# Redesigning an antibody Fv against a replication initiator domain, one step at a time

The target is an Initiator Rep protein domain-containing protein from Acinetobacter, possibly one domain of a longer chain: MHSFSVKELDQLIENDLKEKKKSSKLLIGYKLFNDLMNDPKFYAEVTDSALSATKRKYKNLKIKITTDKYQLHFE

The starting binder is an antibody Fv with a heavy chain (HC) and a light chain (LC), each numbered sequentially from its first residue: VH: QVQLVQSGAEVKKPGASVKVSCRASGYTILDYALHWVRQAPGQGLEWMGWSWADDGSTNYTQKFQGRVTLTTDTSINTAYMELSRLRPDDTAVYYCARALEEYFFGPALDPWGQGTLVTVSS VL: QSVLTQPPSASGSPGQSVTISCTGTSNDIRLLRLASWYQHHPGKAPKLMIYEVTKRPSGVPDRFSGSKSGNTASLTVSGLQAEDEADYYCNSALNRRQVVFGGGTKLTVL

Predicted complex (target, then binder):
Amino acid sequence: MHSFSVKELDQLIENDLKEKKKSSKLLIGYKLFNDLMNDPKFYAEVTDSALSATKRKYKNLKIKITTDKYQLHFE
Amino acid sequence: QVQLVQSGAEVKKPGASVKVSCRASGYTILDYALHWVRQAPGQGLEWMGWSWADDGSTNYTQKFQGRVTLTTDTSINTAYMELSRLRPDDTAVYYCARALEEYFFGPALDPWGQGTLVTVSS
Amino acid sequence: QSVLTQPPSASGSPGQSVTISCTGTSNDIRLLRLASWYQHHPGKAPKLMIYEVTKRPSGVPDRFSGSKSGNTASLTVSGLQAEDEADYYCNSALNRRQVVFGGGTKLTVL
């Protein structure tokens, strides 16, 4: 089974930006979040952003971890 | 009120095993990783590992790999740490401690159990 | 022995400020990005004072503050009080799944 990657996430973020949807949040299911945290770049950016704000961010989107295991939703 | 209540003190002989329980209240162990930390007499805090009841995943320091087993019983909201092949230098107070945030495996730990003294002597 | 080094002791008089350091033994500045601090009175459970370098949990007074520069995290206790006399530990993530504690600092209030 193919697992969802940070590269795939980056493509979705790029597509969201191209479509000018003005998203400010990224809702990520907790299992998906843990999978993404295995990527060193995602891990570093998420953990570094915690130092500068009360919310964790990835590519300027605020991260909300949700109880739906594999949710991925732009808001 | 979130609480972690641990089982009582134990005295063991070298070569035996010990199993310490940690009963959680005020939250479900399915949502938060549970860490185990020990402190030998005159020593600092030593991280042993964590478990997560949702999927049964665990991580241990290399020092304890092969001797420590972390398990959970979700029906009674309780976690267990079992340490085998005990040596006198395993004498320590053993703490369970909850990850601060659900679904995040960072090093912040709150709350802590009251601790369980395990004494290993001949 | 720990990858996080703390001074073994620190002291200050009531009302003063004391800063306790926690330094990674390598030049890996990423080691301290998730640093947390714990107060430990003998016979009691450790208490979380600071997490994610600068953040205070609810109920921790604002005279406890944290900071980081390079591969050193710091805990500052201002307005020192007698009950602040305790052992203080830092910890951080060694990697995505592993945690390490510093060796601890005994704070004495003179």

Every structure and every binding effect described here was computed, not measured, and any of them could be wrong.

## Step 1: LC Arg33Val

The first replacement put valine in place of arginine at LC 33, in CDR-L1. It ranked worse than the starting design, which remained the running best. Valine is smaller and carries no charge, so any charge-based role for Arg33 would have gone. Neither version was placed reliably on the target, however, so no contacts can explain the result.

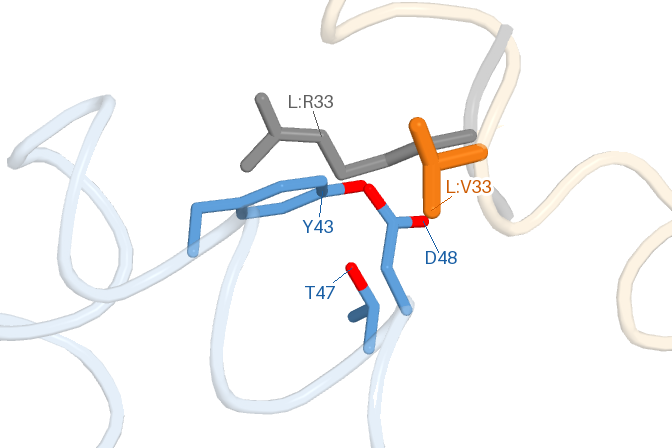
LC Arg33Val with target Tyr43, Thr47 and Asp48, the old binder laid onto the new pose; the old side chain is gray, the new one orange and the target's residues blue. Dashes in these pictures mark polar contacts in a single prediction; the text counts only contacts that most of the models share.

## Step 2: HC Asp54Leu, LC Arg33Lys and LC Arg96Lys

Three replacements were made together on the starting design: HC Asp54Leu in CDR-H2, LC Arg33Lys in CDR-L1 and LC Arg96Lys in CDR-L3. The trio was predicted to impair binding, and the running best did not change. Both light-chain replacements kept a positive charge, while the heavy-chain one removed a negative charge. With the docking still unsettled, the harm cannot be assigned to any one of them.

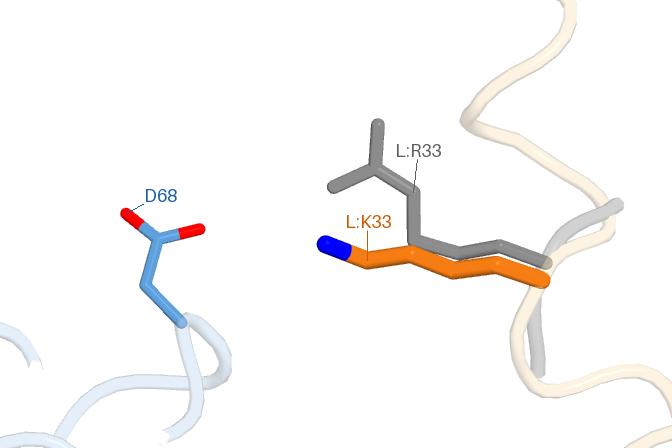
LC Arg33Lys with target Asp68, the old binder laid onto the new pose.

## Step 3: HC Asp55Thr and HC Tyr103Ser

Next, HC Asp55 in CDR-H2 became threonine and HC Tyr103 in CDR-H3 became serine. The pair scored below the running best and was dropped. One replacement gave up a charge and the other an aromatic ring, and either loss could matter at an interface. No dependable contacts were available to show which did.

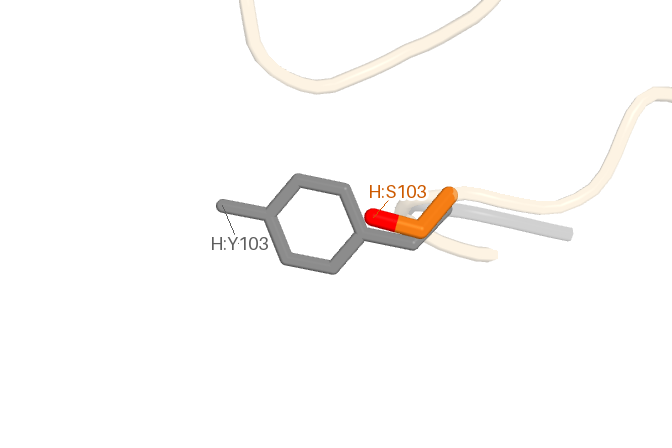
HC Tyr103Ser, the old binder laid onto the new pose, with no target residue close enough to be drawn.

## Step 4: HC Leu34Ile and LC Arg97Tyr

This step combined HC Leu34Ile, a small change of shape in CDR-H1, with LC Arg97Tyr, which exchanged a charged side chain for an aromatic one in CDR-L3. Together they were expected to hurt binding, so the starting design stayed in place. The second is the more drastic change chemically, but the two were not tested apart, and the uncertain pose offers no explanation.

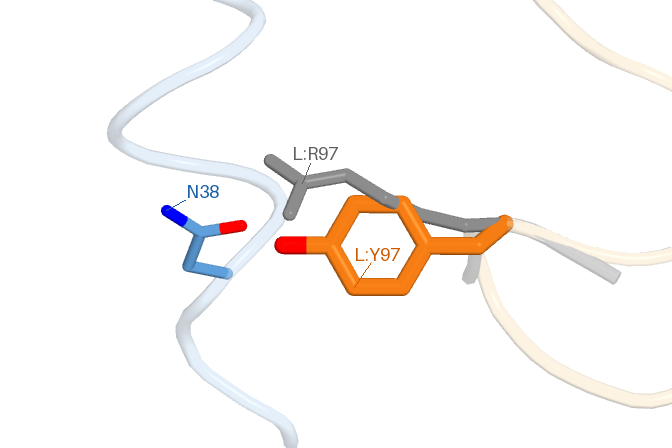
LC Arg97Tyr with target Asn38.

## Step 5: HC Asp55Leu

HC Asp55 was replaced again, this time alone and with leucine. The variant ranked worse, and the starting design was kept. Leucine is greasy where aspartate is charged, so a lost charge is a possible reason. It remains a guess, because the model still did not settle on how the binder sat.

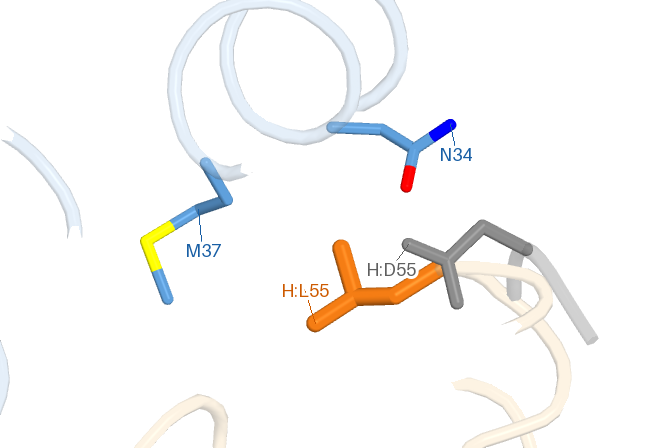
HC Asp55Leu with target Asn34 and Met37, the old binder laid onto the new pose.

## Step 6: LC Arg96Tyr

At LC 96, in CDR-L3, tyrosine replaced arginine as a single change. It was predicted to boost binding and became the running best. The model now gave a confident pose, in which LC Tyr96 hydrogen-bonded to target Asn34 and lay against target Asn34, Met37 and Tyr43. A likely reason is that an aromatic ring with a polar hydroxyl suits this mixture of greasy and polar neighbors.

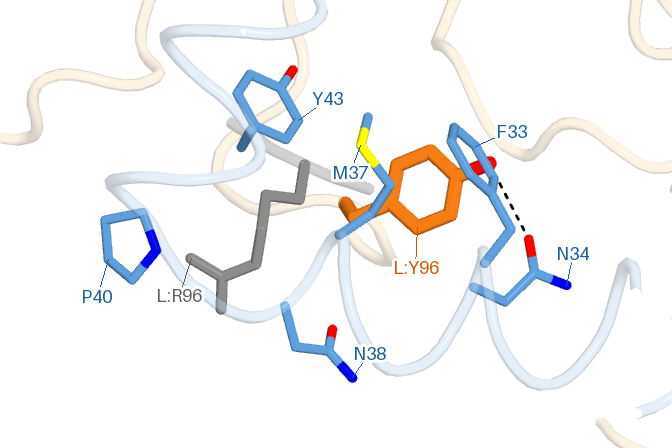
LC Arg96Tyr with target Phe33, Asn34, Met37, Asn38, Pro40 and Tyr43.

## Step 7: HC Glu101Asp, HC Phe105Gly and LC Tyr96Arg

Three replacements were then made on the new running best: HC Glu101Asp and HC Phe105Gly, both in CDR-H3, and LC Tyr96Arg, which restored the original arginine. The combination ranked far worse and was not kept. In the running best, HC Glu101 formed a salt bridge with target Arg56, HC Phe105 packed against target Asn34, and LC Tyr96 made the contacts just described. The variant had no reliable pose. Losing two aromatic rings probably contributed, though the shares cannot be separated.

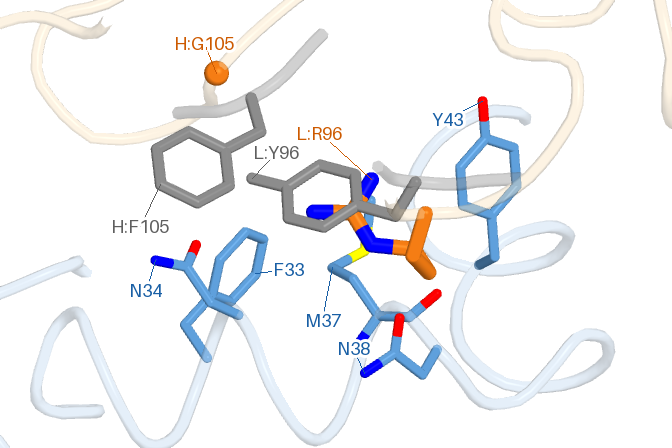
LC Tyr96Arg and HC Phe105Gly with target Phe33, Asn34, Met37, Asn38 and Tyr43, the variant laid onto the earlier design's pose.

## Step 8: LC Tyr96Phe

Phenylalanine replaced tyrosine at LC 96, a change that removes only the hydroxyl. The variant scored below the running best, and Tyr96 stayed. Phe96 still packed against target Asn34, Met37 and Tyr43, but the hydrogen bond to Asn34 was gone. Elsewhere, HC Asp54 no longer packed against target Tyr30, and LC Arg97 lost its hydrogen bond to target Asn38. The missing hydroxyl is the simplest explanation, perhaps acting partly through those other losses.

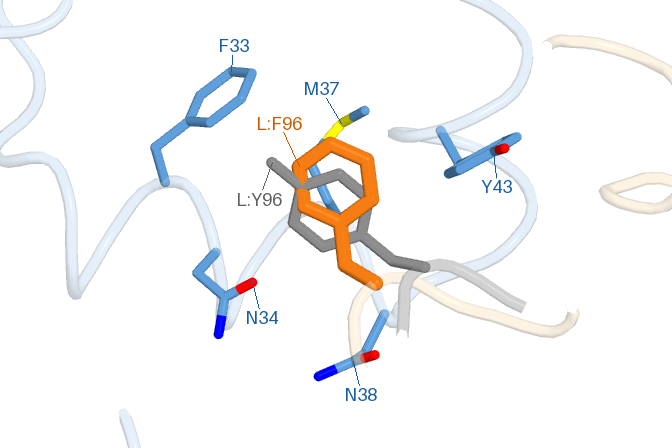
LC Tyr96Phe with target Phe33, Asn34, Met37, Asn38 and Tyr43.

## Step 9: HC Asp54Tyr and LC Arg97Lys

HC Asp54Tyr in CDR-H2 was combined with LC Arg97Lys in CDR-L3. The pair was predicted to diminish binding, leaving the running best unchanged. HC Asp54 had hydrogen-bonded to target Tyr30 and packed against it; Tyr54 kept only the packing. LC Arg97 had paired with target Asp35 and hydrogen-bonded to target Asn38, whereas Lys97 held no lasting contact. Lysine has the same charge but fewer hydrogen-bonding groups, which may be why it was a poor substitute. Packing by HC Asp55 on target Lys31 and by HC Tyr103 on target Tyr30 also disappeared.

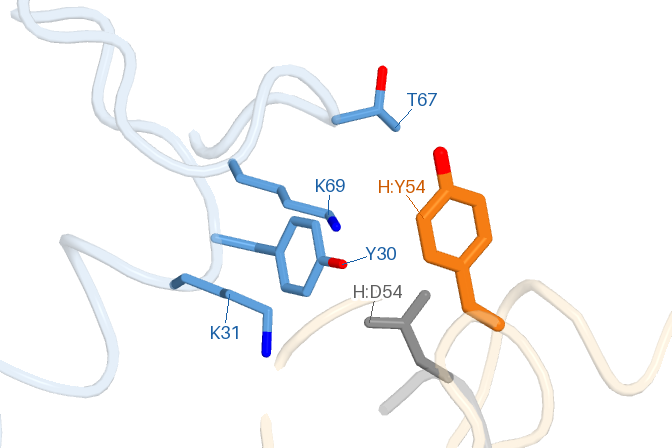
HC Asp54Tyr with target Tyr30, Lys31, Thr67 and Lys69.

## Step 10: HC Asp54Glu, HC Asp55Tyr and LC Arg30Glu

Here HC Asp54 became glutamate, HC Asp55 became tyrosine and LC Arg30, in CDR-L1, became glutamate. The trio scored far below the running best and was set aside. Before the change, HC Asp54 contacted target Tyr30, and HC Asp55 formed a salt bridge with target Lys31. LC Arg30 packed on target Pro40 and Tyr43, and its side chain hydrogen-bonded to the backbone of target Asn38. The confident pose was lost. Tyrosine cannot supply the charge that paired with Lys31, one plausible cause among three untested ones.

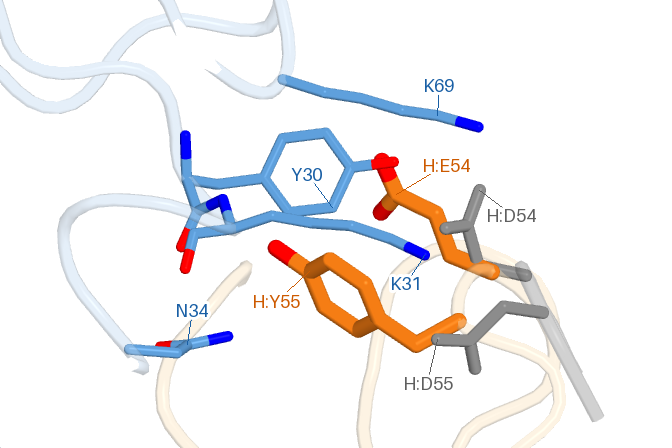
HC Asp54Glu and HC Asp55Tyr with target Tyr30, Lys31, Asn34 and Lys69, the variant laid onto the earlier design's pose.

## Step 11: HC Tyr103Phe, HC Phe104His and HC Phe105Ser

Three neighbors in CDR-H3 changed at once: HC Tyr103Phe, HC Phe104His and HC Phe105Ser. Binding was predicted to be strongly impaired, and the running best stood. Tyr103 had packed against target Tyr30 and Thr67, Phe104 against target Phe33, Met37 and Arg56, and Phe105 against target Asn34. No trustworthy pose remained. Histidine and serine are both more polar than phenylalanine, so a weakened greasy patch is a reasonable inference, but no single replacement can be blamed.

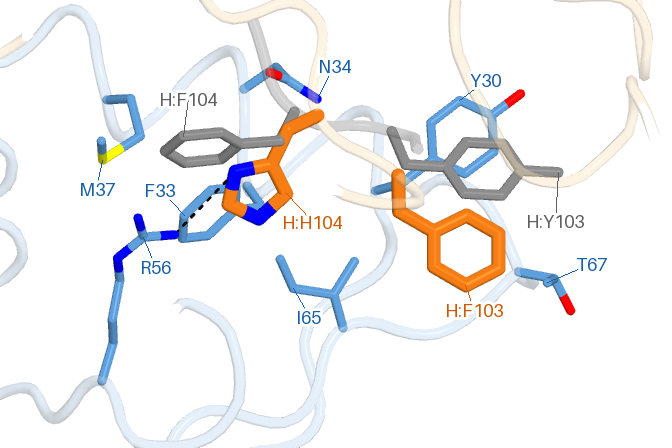
HC Phe104His and HC Tyr103Phe with target Tyr30, Phe33, Asn34, Met37, Arg56, Ile65 and Thr67.

## Step 12: LC Glu52Arg and LC Tyr96Asp

LC Glu52, in CDR-L2, became arginine, and LC Tyr96 became aspartate. This pair ranked far worse and was not carried forward. Glu52 had formed a salt bridge with target Arg56, so arginine there would set two positive charges near each other. Aspartate at 96 would give up the ring that lay against target Asn34, Met37 and Tyr43. Either could have helped unsettle the pose, and the step does not say which mattered more.

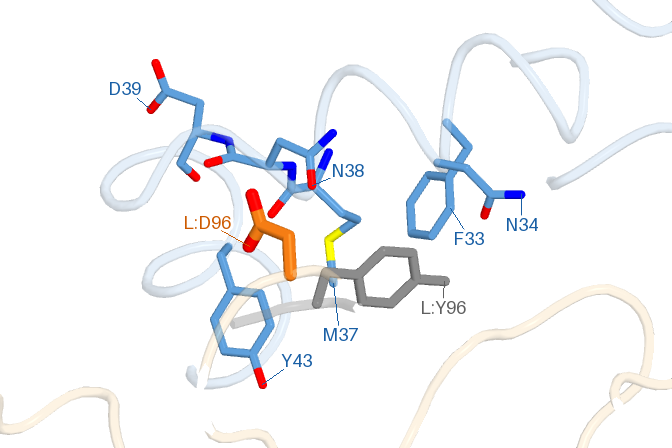
LC Tyr96Asp with target Phe33, Asn34, Met37, Asn38, Asp39 and Tyr43, the variant laid onto the earlier design's pose.

## Step 13: HC Asp55Gly, HC Tyr103Met and HC Phe105Ile

This step joined HC Asp55Gly in CDR-H2 to HC Tyr103Met and HC Phe105Ile in CDR-H3. The combination was expected to hurt binding badly, and the running best was retained. Glycine has no side chain with which to pair with target Lys31 as Asp55 had. The other two replacements kept greasy character but lost the aromatic rings that packed on target Tyr30 and Thr67 (from 103) and Asn34 (from 105). The model could not place this variant confidently, and the effects remain entangled.

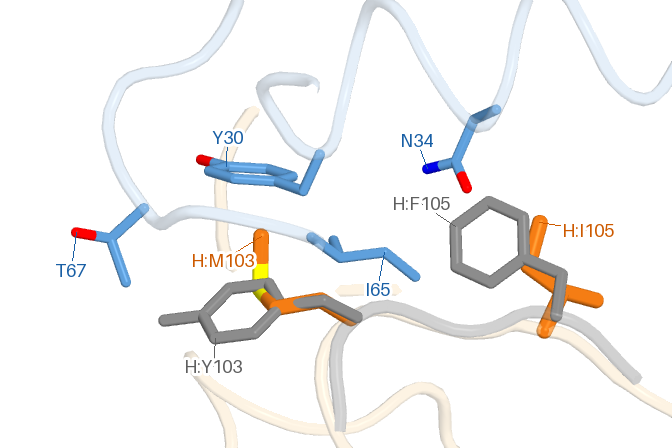
HC Tyr103Met and HC Phe105Ile with target Tyr30, Asn34, Ile65 and Thr67, the variant laid onto the earlier design's pose.

## Step 14: HC Asp31Lys and HC Trp52Phe

HC Asp31 in CDR-H1 became lysine, and HC Trp52 in CDR-H2 became phenylalanine. The pair ranked better and became the running best. Position 31 had no lasting target contact before or after, while Phe52 kept the packing on target Tyr30 that Trp52 had made. Around them, HC Asp55 gained a hydrogen bond to Tyr30, HC Phe105 packed on Tyr30, and LC Tyr96 reached target Phe33. In exchange, HC Asp54 lost its contacts with Tyr30, and LC Tyr96 lost its hydrogen bond to target Asn34. With gains and losses so mixed, the contacts do not clearly explain the improvement.

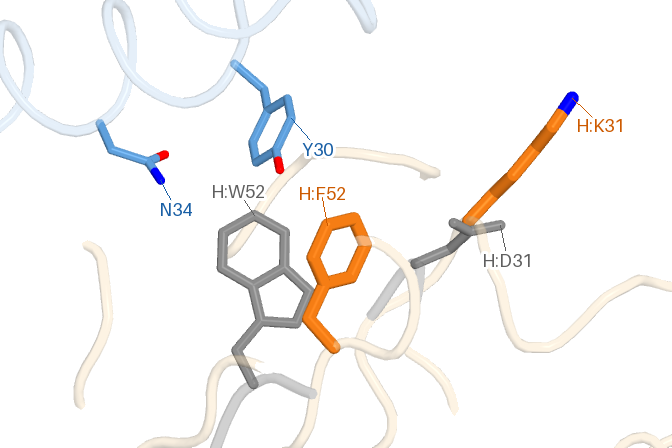
HC Trp52Phe and HC Asp31Lys with target Tyr30 and Asn34.

## Step 15: HC Ile29Phe, HC Tyr103Leu and LC Arg30Phe

The next three replacements were HC Ile29Phe in CDR-H1, HC Tyr103Leu in CDR-H3 and LC Arg30Phe in CDR-L1. Together they were predicted to improve binding, and all three joined the running best. Leu103 still packed on target Tyr30 and Thr67 and added target Ile65 and Thr66, a greasy side chain meeting a partly greasy strand. Phe30 kept the packing on target Pro40 and Tyr43 but gave up the hydrogen bond to the backbone of target Asn38. HC 29 touched nothing steadily in either version. HC Asp54 regained its contacts with Tyr30, and LC Arg97 again paired with target Asp35, while HC Asp55 lost its hydrogen bond to Tyr30. The benefit belongs to the group.

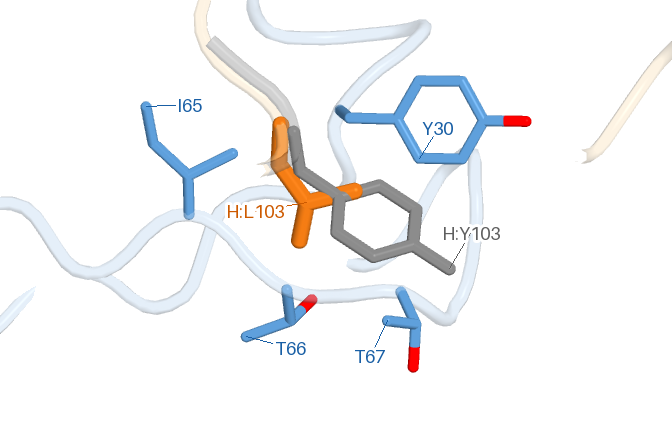
HC Tyr103Leu with target Tyr30, Ile65, Thr66 and Thr67.

## Step 16: LC Leu34Phe

LC Leu34, in CDR-L1, was replaced by phenylalanine on its own. It scored far below the running best, so leucine stayed. Leu34 had packed against target Tyr43 and Thr47; Phe34 kept only Thr47. The hydrogen bond from the LC Lys55 side chain to the backbone of target Ala50 was also lost. The bulkier ring probably fitted this spot less well.

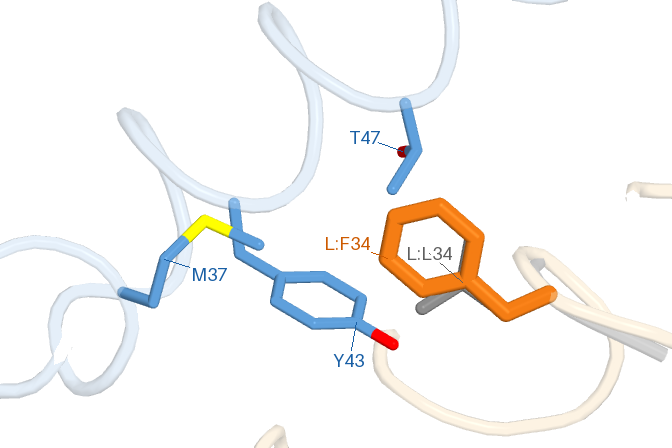
LC Leu34Phe with target Met37, Tyr43 and Thr47.

## Step 17: LC Arg33Tyr, LC Glu52Met and LC Tyr96His

Finally, three light-chain residues changed together: Arg33 to tyrosine, Glu52 to methionine and Tyr96 to histidine. The trio ranked far worse, and the running best was unchanged. Arg33 had formed a salt bridge with target Asp48 and packed on target Tyr43 and Ala44. Glu52 had paired with target Arg56, and Tyr96 had packed on target Phe33, Asn34, Met37 and Tyr43. Two charged partners were therefore removed at once, a likely part of the reason the pose was lost, though position 96 may have contributed too.

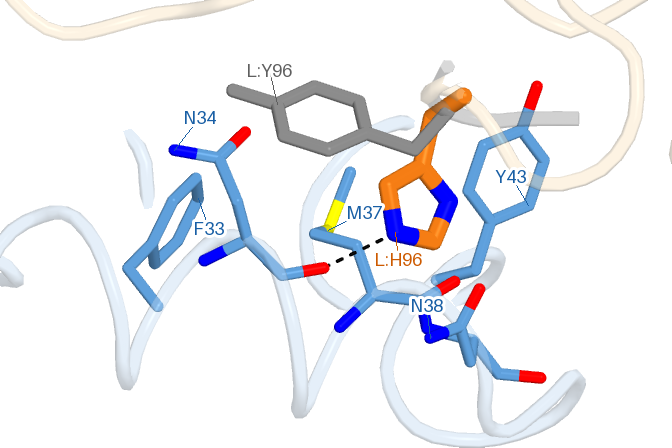
LC Tyr96His with target Phe33, Asn34, Met37, Asn38 and Tyr43.

## The best design

The overall best was the design reached at step 15, which ranked far better than the start. It carries HC Phe29, Lys31, Phe52 and Leu103, and LC Phe30 and Tyr96: VH: QVQLVQSGAEVKKPGASVKVSCRASGYTFLKYALHWVRQAPGQGLEWMGWSFADDGSTNYTQKFQGRVTLTTDTSINTAYMELSRLRPDDTAVYYCARALEELFFGPALDPWGQGTLVTVSS VL: QSVLTQPPSASGSPGQSVTISCTGTSNDIFLLRLASWYQHHPGKAPKLMIYEVTKRPSGVPDRFSGSKSGNTASLTVSGLQAEDEADYYCNSALNYRQVVFGGGTKLTVL

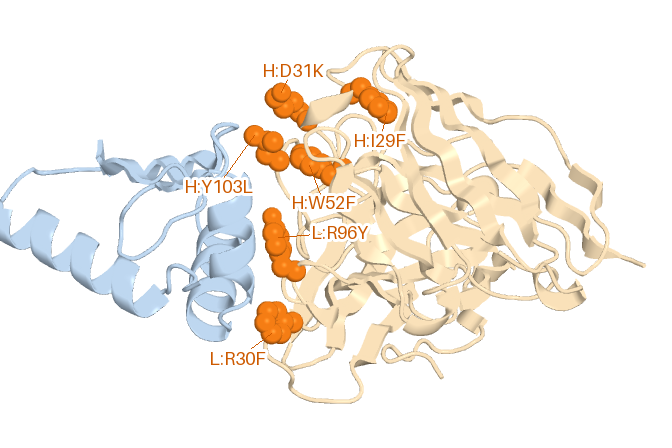
The whole final complex, with the target pale blue, the binder pale orange and the side chains that differ from the start shown as orange spheres.

## What this target wants from a binder

The predictions favor a binder that surrounds a greasy, partly aromatic helical surface with well-placed charges. At its center is LC 96, where tyrosine is the clearest lesson: alone, it beat both arginine and phenylalanine. Its hydroxyl seems useful, although the hydrogen bond to target Asn34 was later absent from a better-ranked design. Lysine, aspartate and histidine also fared poorly there, but always alongside other changes.

The heavy chain appears to need greasy side chains against target Tyr30, Phe33 and Asn34. Phenylalanine at HC 52, 104 and 105 fits that pattern, as does leucine at HC 103, which also reaches target Ile65. Serine, phenylalanine and methionine at 103 appeared only in losing combinations, so leucine's advantage there is suggestive. On the light chain, phenylalanine at 30 suits target Pro40 and Tyr43, while LC 34 favors leucine over the larger phenylalanine.

Charges should match their partners. Aspartate at HC 55 faces target Lys31, and all four substitutes tried there did worse, leucine on its own. Glutamates at HC 101 and LC 52 face target Arg56, while arginines at LC 33 and LC 97 face target Asp48 and Asp35. Lysine did not replace either arginine successfully, though both trials included other changes. Aspartate at HC 54, which contacts Tyr30, also looks worth keeping, with the same caution.

What to avoid, then, is removing or reversing these charges, shrinking or polarizing the greasy CDR-H3 contacts, and adding bulk at LC 34. The contributions of HC Phe29 and Lys31 remain unresolved, since each arrived with other replacements.